Client: The target is a NUDIX family hydrolase from Bacillota: MEEMDSKNFEEKTMKRNELFHGNIIDFVVDDVSLPNGKMATRELVFHHGAVAIMAVDDQERMVFVWQFRKPLEKMTLEIPAGKIDPGEEQTPERTAKRELEEETDFQADHWEEVVGMYSTPGFSNEFLTIYWAEQLHKAKHPLAADDDEFLSVVALTLAEAKNEIAKGTICDAKTIYAVTYWELRMLKGR

The starting binder is a nanobody: QVQLQESGGGLVQAGGSLRLSCAASERIGRRYKMGWFRQAPGREREFLAQIYWSDGDTYYAESVKDRTTISRDNAKNTVYLEMNNLNADDTGIYFCAAKERGRGSDYSTLEYWGQGTQVTVSS

Backbone model:
Amino acid sequence: MEEMDSKNFEEKTMKRNELFHGNIIDFVVDDVSLPNGKMATRELVFHHGAVAIMAVDDQERMVFVWQFRKPLEKMTLEIPAGKIDPGEEQTPERTAKRELEEETDFQADHWEEVVGMYSTPGFSNEFLTIYWAEQLHKAKHPLAADDDEFLSVVALTLAEAKNEIAKGTICDAKTIYAVTYWELRMLKGR
Amino acid sequence: QVQLQESGGGLVQAGGSLRLSCAASERIGRRYKMGWFRQAPGREREFLAQIYWSDGDTYYAESVKDRTTISRDNAKNTVYLEMNNLNADDTGIYFCAAKERGRGSDYSTLEYWGQGTQVTVSS
Repeated sequence: MEEMDSKNFEEKTMKRNELFHGNIIDFVVDDVSLPNGKMATRELVFHHGAVAIMAVDDQERMVFVWQFRKPLEKMTLEIPAGKIDPGEEQTPERTAKRELEEETDFQADHWEEVVGMYSTPGFSNEFLTIYWAEQLHKAKHPLAADDDEFLSVVALTLAEAKNEIAKGTICDAKTIYAVTYWELRMLKGR
Repeated sequence: QVQLQESGGGLVQAGGSLRLSCAASERIGRRYKMGWFRQAPGREREFLAQIYWSDGDTYYAESVKDRTTISRDNAKNTVYLEMNNLNADDTGIYFCAAKERGRGSDYSTLEYWGQGTQVTVSS
């Protein structure tokens, strides 16, 4: 395969129009110069990154959480996930361990990085790191919580998770990937 | 809604130590991080240290990490800051802050600040 020279494809930012600076995202419109010399605009969303966890118990069930997604105006079933705070960009596994405990009250003794991916590179630089976690157990020193604090947490078998994809309850990219990866892992014997 | 009260400020001799506490008026939820900031006259507010309420994990500003410790007492809803080997550049108003982190990938957050406590370092 021939090596591509990226300079033949690069777009140079001529002006960055900053339209919104929020707590979570920055939204800009760049005026860019294309490789052929023509001008164009690019609508861009900058994000600090995120982690997600495929947590599997000793009964071959994966942990999911129910979550309301405001852009979709509906509940979805998803693997646990959380954004990376400023200052933690170099330690995404620490964030993943924290998010698993905070969302599910589980800790895990074995962790593997599965994949990193850009979620929607056509307009955003959000980078998602997905972990596999097993040997689950309840947190030893849980903070006080109401009895219903974790009502959003369910554990599903692979067959149940695939059914939730078919029903559209699982409908986000990272969770569909996770279920597909899980099935592949089981077929290959790990 | 959450009120934060700093205490422990005052006059400290150069080379001495600073020990501040910050009590929250209500139980701190597991999704909070607590932090300390300071502001010298004529300067912007500066991050010093933070602690995650859920797991006790800590982070420090590089400029102070070798002489600073943040800790918590869950039962008292209180976060502490200890800083050693003080000098005149450490003079300022020290603020406690609490920031609720979003659930899952939810990006909504709430932020609370204390009134601040003056620390003055003298020779």

What does the site look like?

Consultant: It is largely acidic. On the target, a helical stretch presents E99, E101, E102 and E103 alongside the basic R94 and R98. One loop carries D85 and E88, another runs through H141, L143 and E149, and I24, R69 and K83 meet the binder's CDR3. Numbering is sequential along each chain, with no antibody scheme. All structures and binding outcomes here are computed, not measured. Each design is compared with the template, the best design so far.

Client: What happens with S54Y and Y59L in CDR2?

Consultant: The pair is predicted to be tolerated, and the template stays. S54 touches only the target's E102, whereas tyrosine also reaches E101, H141 and L143 and hydrogen-bonds to D105. L59, however, gives up a hydrogen bond and packing with the target's E88. Gain and loss may cancel.

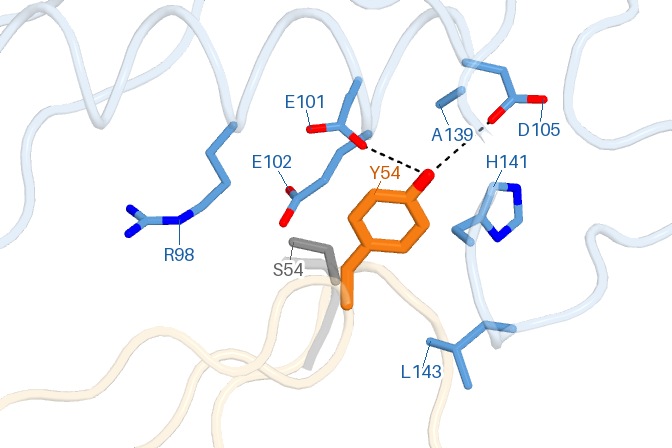
S54Y near the target's E101, E102, H141 and L143, with the old side chain gray, the new one orange and target residues blue. The close-ups each come from a single predicted structure, whose polar contacts are dashed; some don't hold up in repeat predictions, and the text doesn't count them.

Client: And K33S in CDR1 with Y52E in CDR2?

Consultant: Predicted affinity is far lower, and no reliable binding mode emerges. In the template, K33 forms a salt bridge with the target's D85, and Y52 hydrogen-bonds to D85 and E88. Removing a positive charge and adding a negative one beside those carboxylates probably creates repulsion.

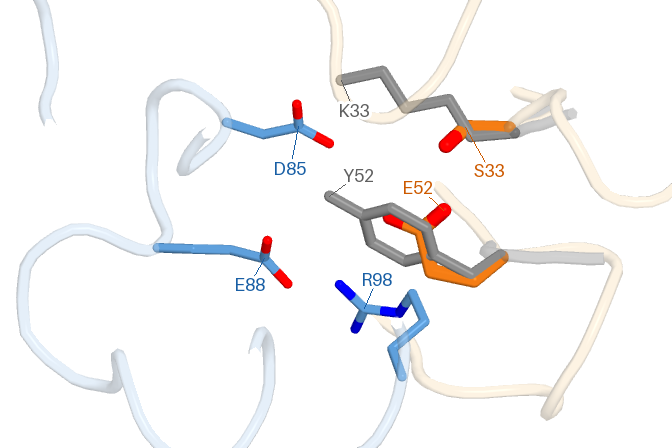
Y52E and K33S, laid onto the template's pose, with the target's D85, E88 and R98.

Client: How about R30M and R31K in CDR1, plus Y52H and Y59Q?

Consultant: These are predicted to be severely damaging, leaving the complex uncertain. Methionine cannot keep R30's salt bridge to the target's E149, and both tyrosines that grip E88 are replaced. R31 has little contact to lose, but no single replacement can be blamed.

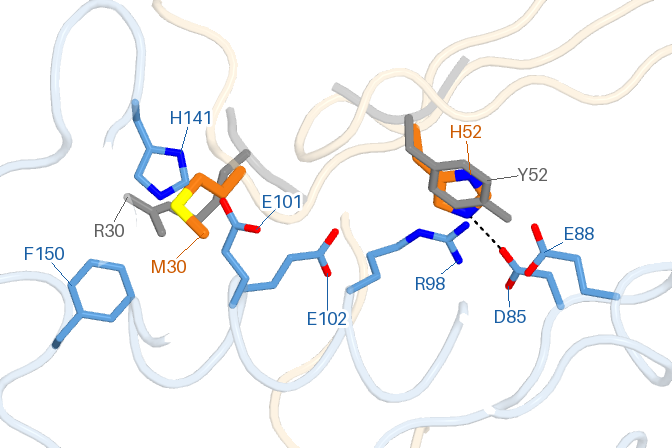
R30M and Y52H with the target's D85, E88, R98, E102 and F150.

Client: What does S105G do in CDR3?

Consultant: It is expected to enhance affinity, and becomes the template. Serine's hydrogen bond to the target's R69 goes, and glycine makes only glancing contact. Its neighbours gain backbone hydrogen bonds, though: the binder's R103 to the target's Q67, and G104 to R69. Glycine's flexibility probably lets the loop settle better.

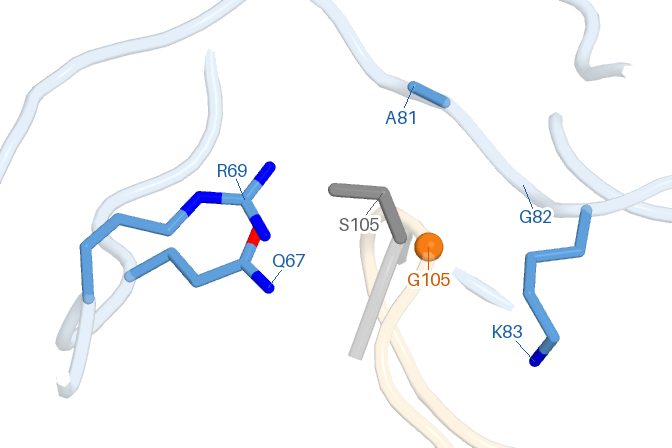
S105G beside the target's Q67, R69, A81, G82 and K83.

Client: What about Q50R and D55T in CDR2?

Consultant: Predicted affinity is higher, so both are carried forward. Q50 has no stable contact, while the longer arginine hydrogen-bonds to the backbone of the target's P86. T55 gives up aspartate's salt bridge to the target's R98 but rests against R98 and E101. A more positive binder plausibly suits this acidic surface, though the credit cannot be divided.

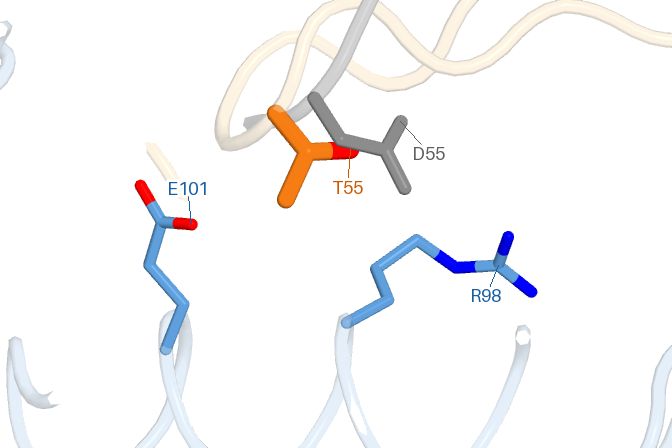
D55T with the target's R98 and E101.

Client: Suppose we combine K33L, S54E, R101F and G104D, across all three CDRs?

Consultant: That is expected to reduce affinity sharply, with no convincing placement of the binder. It removes K33's salt bridge to the target's D85, and R101's to D85, E99 and E102. It also puts acids where S54 and G104 meet the target's E102 and E103. Charge mismatch is the likely cause.

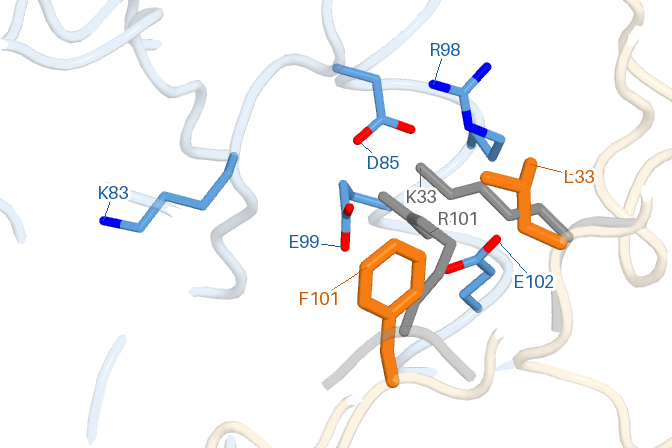
R101F and K33L, laid onto the template's pose, with the target's D85, R98, E99 and E102.

Client: And S54D alone?

Consultant: It is predicted to be highly damaging, and the docking is uncertain. Serine can donate a hydrogen bond to the target's E102, whereas aspartate would probably repel that glutamate.

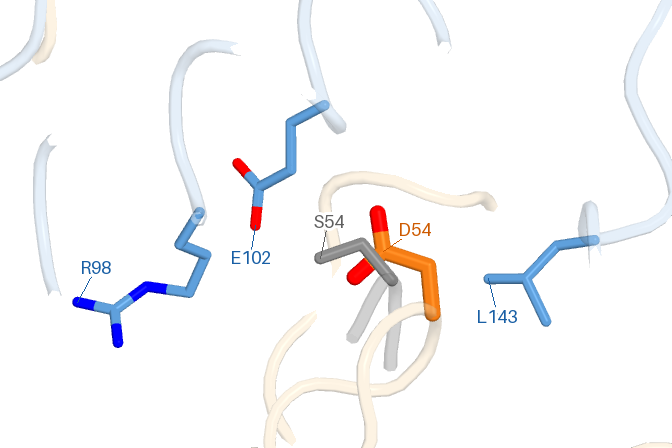
S54D, laid onto the template's pose, with the target's R98, E102 and L143.

Client: What comes of Y52D?

Consultant: Predicted affinity is lower. Tyrosine hydrogen-bonds to the target's D85 and lies against D85 and R98. Aspartate gains a salt bridge to R98, but loses D85 and sits near the like-charged E102. The binder's D57 also loses its own bridge to R98, so the new one seems merely a swap.

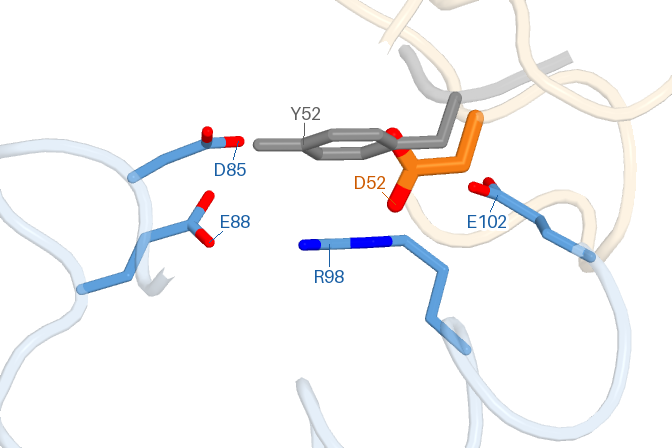
Y52D among the target's D85, E88, R98 and E102.

Client: How do R30L, Y52L, T55S and, in CDR3, Y107F fare?

Consultant: Together they are expected to reduce affinity greatly, and no dependable pose is found. Leucine side chains cannot reproduce R30's hydrogen bonds to the target's backbone at E101 and E102, or Y52's to D85. The other replacements trim side chains that touch the target's R98 and E101, and N23 and I24. Lost polar contacts may matter most, but none is isolated.

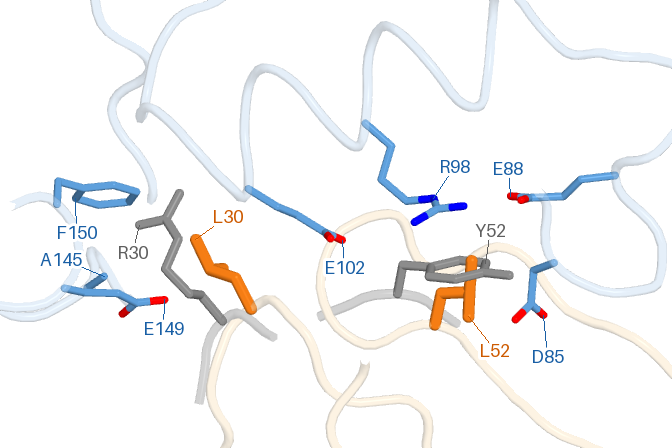
R30L and Y52L with the target's D85, R98, E102, E149 and F150.

Client: What about S54F?

Consultant: It is predicted to be advantageous, and joins the template. Serine's hydrogen bond to the target's E102 is lost, but the ring nestles against E101, E102, H141, L143 and A144, while the backbone hydrogen-bonds to H141. An uncharged ring apparently fills space that serine leaves empty. Tyrosine makes similar contacts, so Y59L may have masked a benefit earlier.

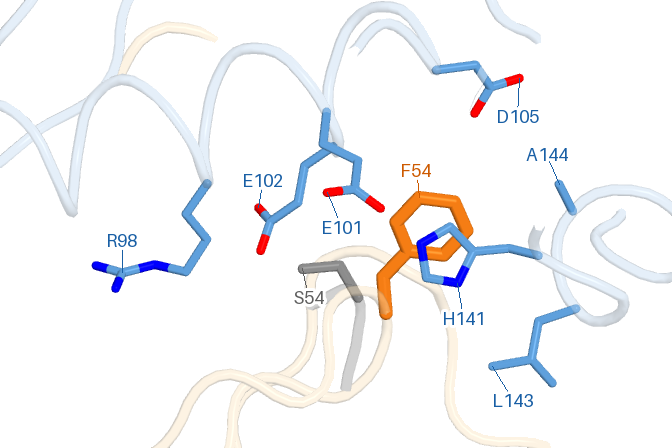
S54F with the target's E101, E102, H141, L143 and A144.

Client: And D106S in CDR3?

Consultant: Predicted affinity is about the same, so the template stands. The salt bridge to the target's R69 becomes a hydrogen bond, and the binder's G105 gains a backbone hydrogen bond to K83. The charge looks dispensable.

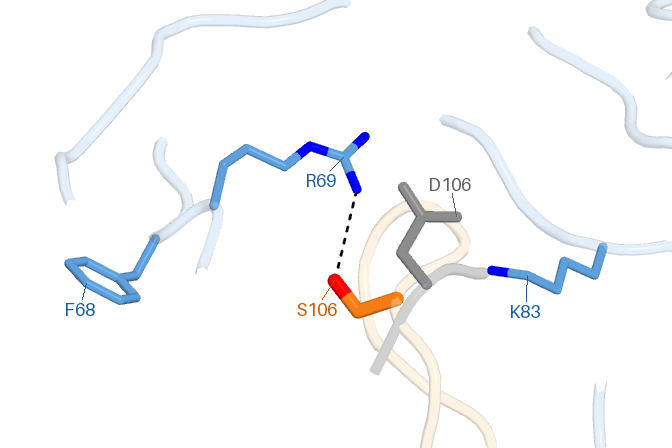
D106S with the target's F68, R69 and K83.

Client: What does K99F do in the same loop?

Consultant: It is predicted to be tolerated, but is not kept. Lysine only grazes the target's N23, and phenylalanine finds no lasting partner, so this position seems peripheral.

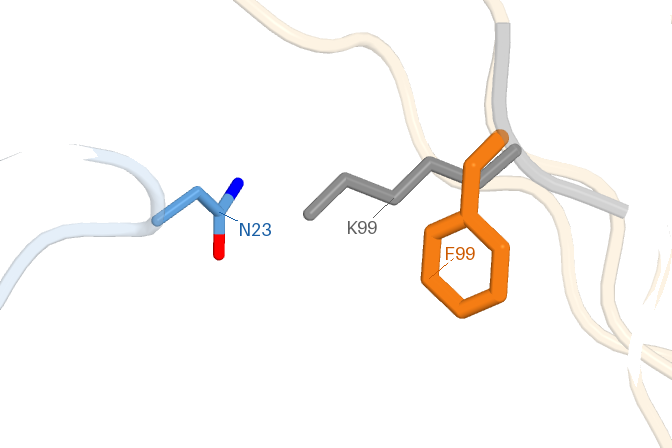
K99F and the target's N23.

Client: How about Y52M?

Consultant: This replacement is expected to reduce affinity. Methionine still lies against the target's D85 and R98, but lacks tyrosine's hydrogen bonds to both. The binder's R50 and Y59 also lose hydrogen bonds to the target's P86 and G87. Hydrophobic contact alone appears insufficient here.

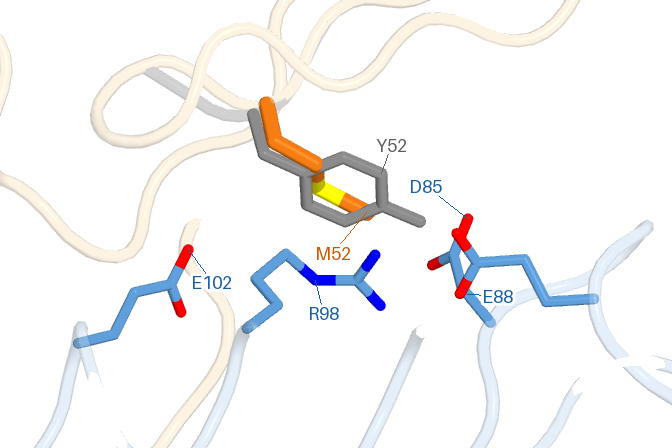
Y52M with the target's D85, E88, R98 and E102.

Client: And K33Y?

Consultant: Predicted affinity is much lower. Tyrosine hydrogen-bonds to the target's D85 and R98, but the salt bridge to D85 is gone, and the binder's Y52 loses its own bonds to those two residues. The new ring seems to usurp Y52's partners without replacing lysine's charge.

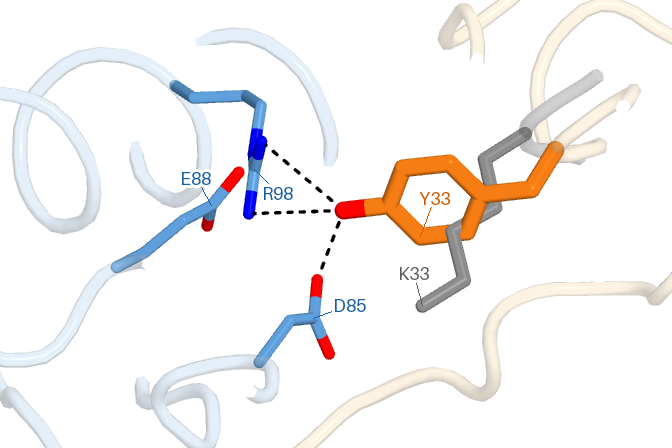
K33Y with the target's D85, E88 and R98.

Client: What happens with R30K, F54R, Y59N and G104I?

Consultant: The set is predicted to be strongly damaging. The binder shifts, and although R54 forms salt bridges with the target's D105 and E149, K30 lacks R30's bridges to D105 and D147. N59 keeps contact with the target's E88 but loses G87, and the backbone bond at binder position 104 moves from E103 to R69. The new contacts apparently cannot make up for the disturbed fit.

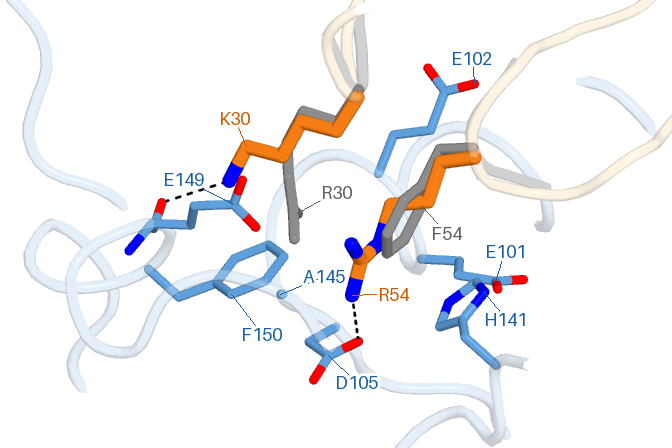
F54R and R30K with the target's E102, D105, H141, E149 and F150.

Client: What about T109L in CDR3?

Consultant: It is expected to leave affinity essentially unchanged, and the template stays. Threonine just brushes the target's N23, and leucine makes no persistent contact, so little seems to be at stake.

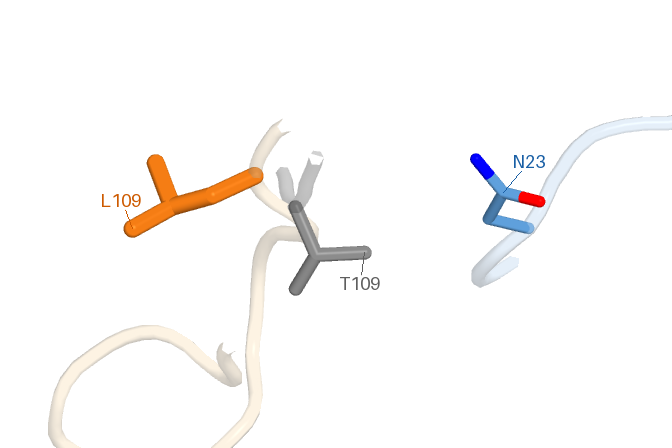
T109L and the target's N23.

Client: And E100K, R101K, T109L and L110Q together, all in CDR3?

Consultant: They are expected to enhance affinity, and this design becomes the template. K101 keeps arginine's salt bridges to the target's E99 and E102, and L109 now leans on N23 and I24. The binder's G105 and D106 gain backbone bonds to the target's A81 and K83, though D106 loses its bridge to R69. Positions 100 and 110 have no regular contact before or after, but E100K may improve the overall charge match. Since T109L alone changes little, the gain probably needs at least one of the others.

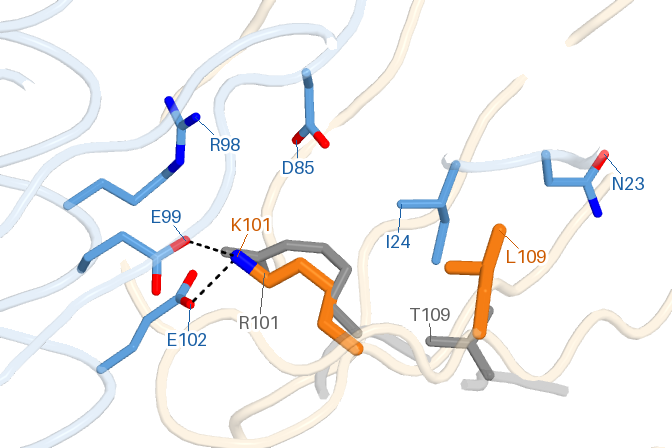
R101K and T109L with the target's N23, I24, R98, E99 and E102.

Client: How about R27K in CDR1, with F54V, T55I and G105S?

Consultant: Predicted affinity is far lower. K27 loses arginine's hold on the target's D146, and the smaller V54 keeps H141 but loses E101 and E102, although I55 picks up E102. S105 lacks glycine's backbone bond to the target's A81. Losing the ring and the glycine fits the earlier single replacements, but their shares are unknown.

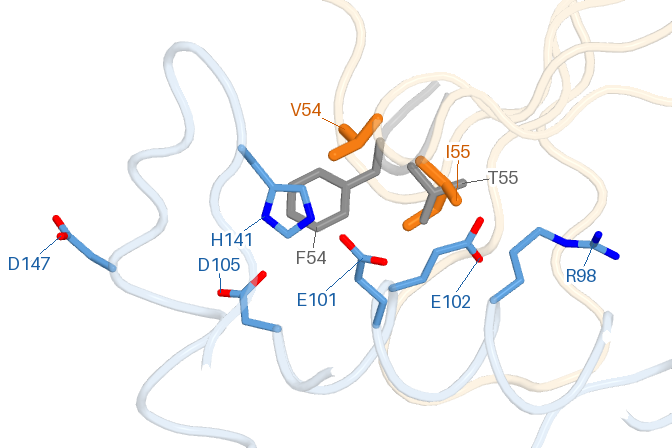
F54V and T55I with the target's R98, E101, E102 and H141.

Client: Which design is best overall, and what does this target want?

Consultant: The best carries Q50R, S54F, D55T, E100K, R101K, S105G, T109L and L110Q. Its predicted affinity is far higher than the start's, and its interface is confidently modelled.

Its sequence is: QVQLQESGGGLVQAGGSLRLSCAASERIGRRYKMGWFRQAPGREREFLARIYWFTGDTYYAESVKDRTTISRDNAKNTVYLEMNNLNADDTGIYFCAAKKKGRGGDYSLQEYWGQGTQVTVSS

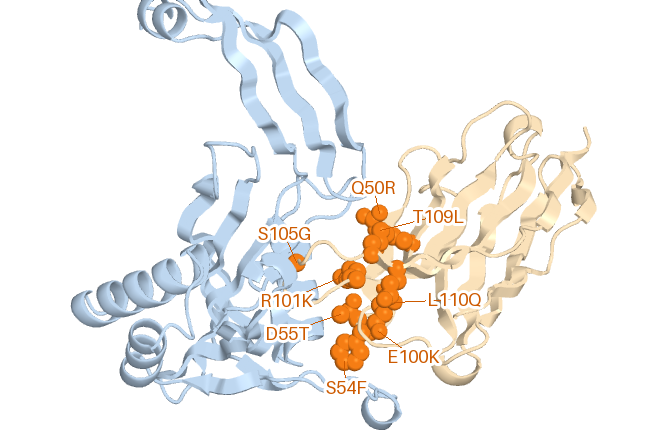
The final complex, with the target pale blue, the binder pale orange and side chains that differ from the start as orange spheres.

Consultant: The predictions favor positive side chains facing the target's acids: the binder's K33 at D85, R50 at E88, K101 at E99 and E102, and R30 at D105 and D147. Of these, only K33 is replaced on its own, so its case is clearest. The target's basic R94 and R98 pair with the binder's D57.

They also favor two distinct aromatic roles on the binder: Y52, which both packs and hydrogen-bonds at the target's D85 and R98, and F54, which fills the space by E101, E102 and H141. In CDR3, glycine at 105 is preferred, probably because it lets the backbone bond to the target, while positions 99, 106 and 109 accept the single replacements tried.

The predictions argue against acids at binder positions 52 and 54, methionine at 52, and trading K33's charge for a ring, even when the new side chain makes contacts of its own.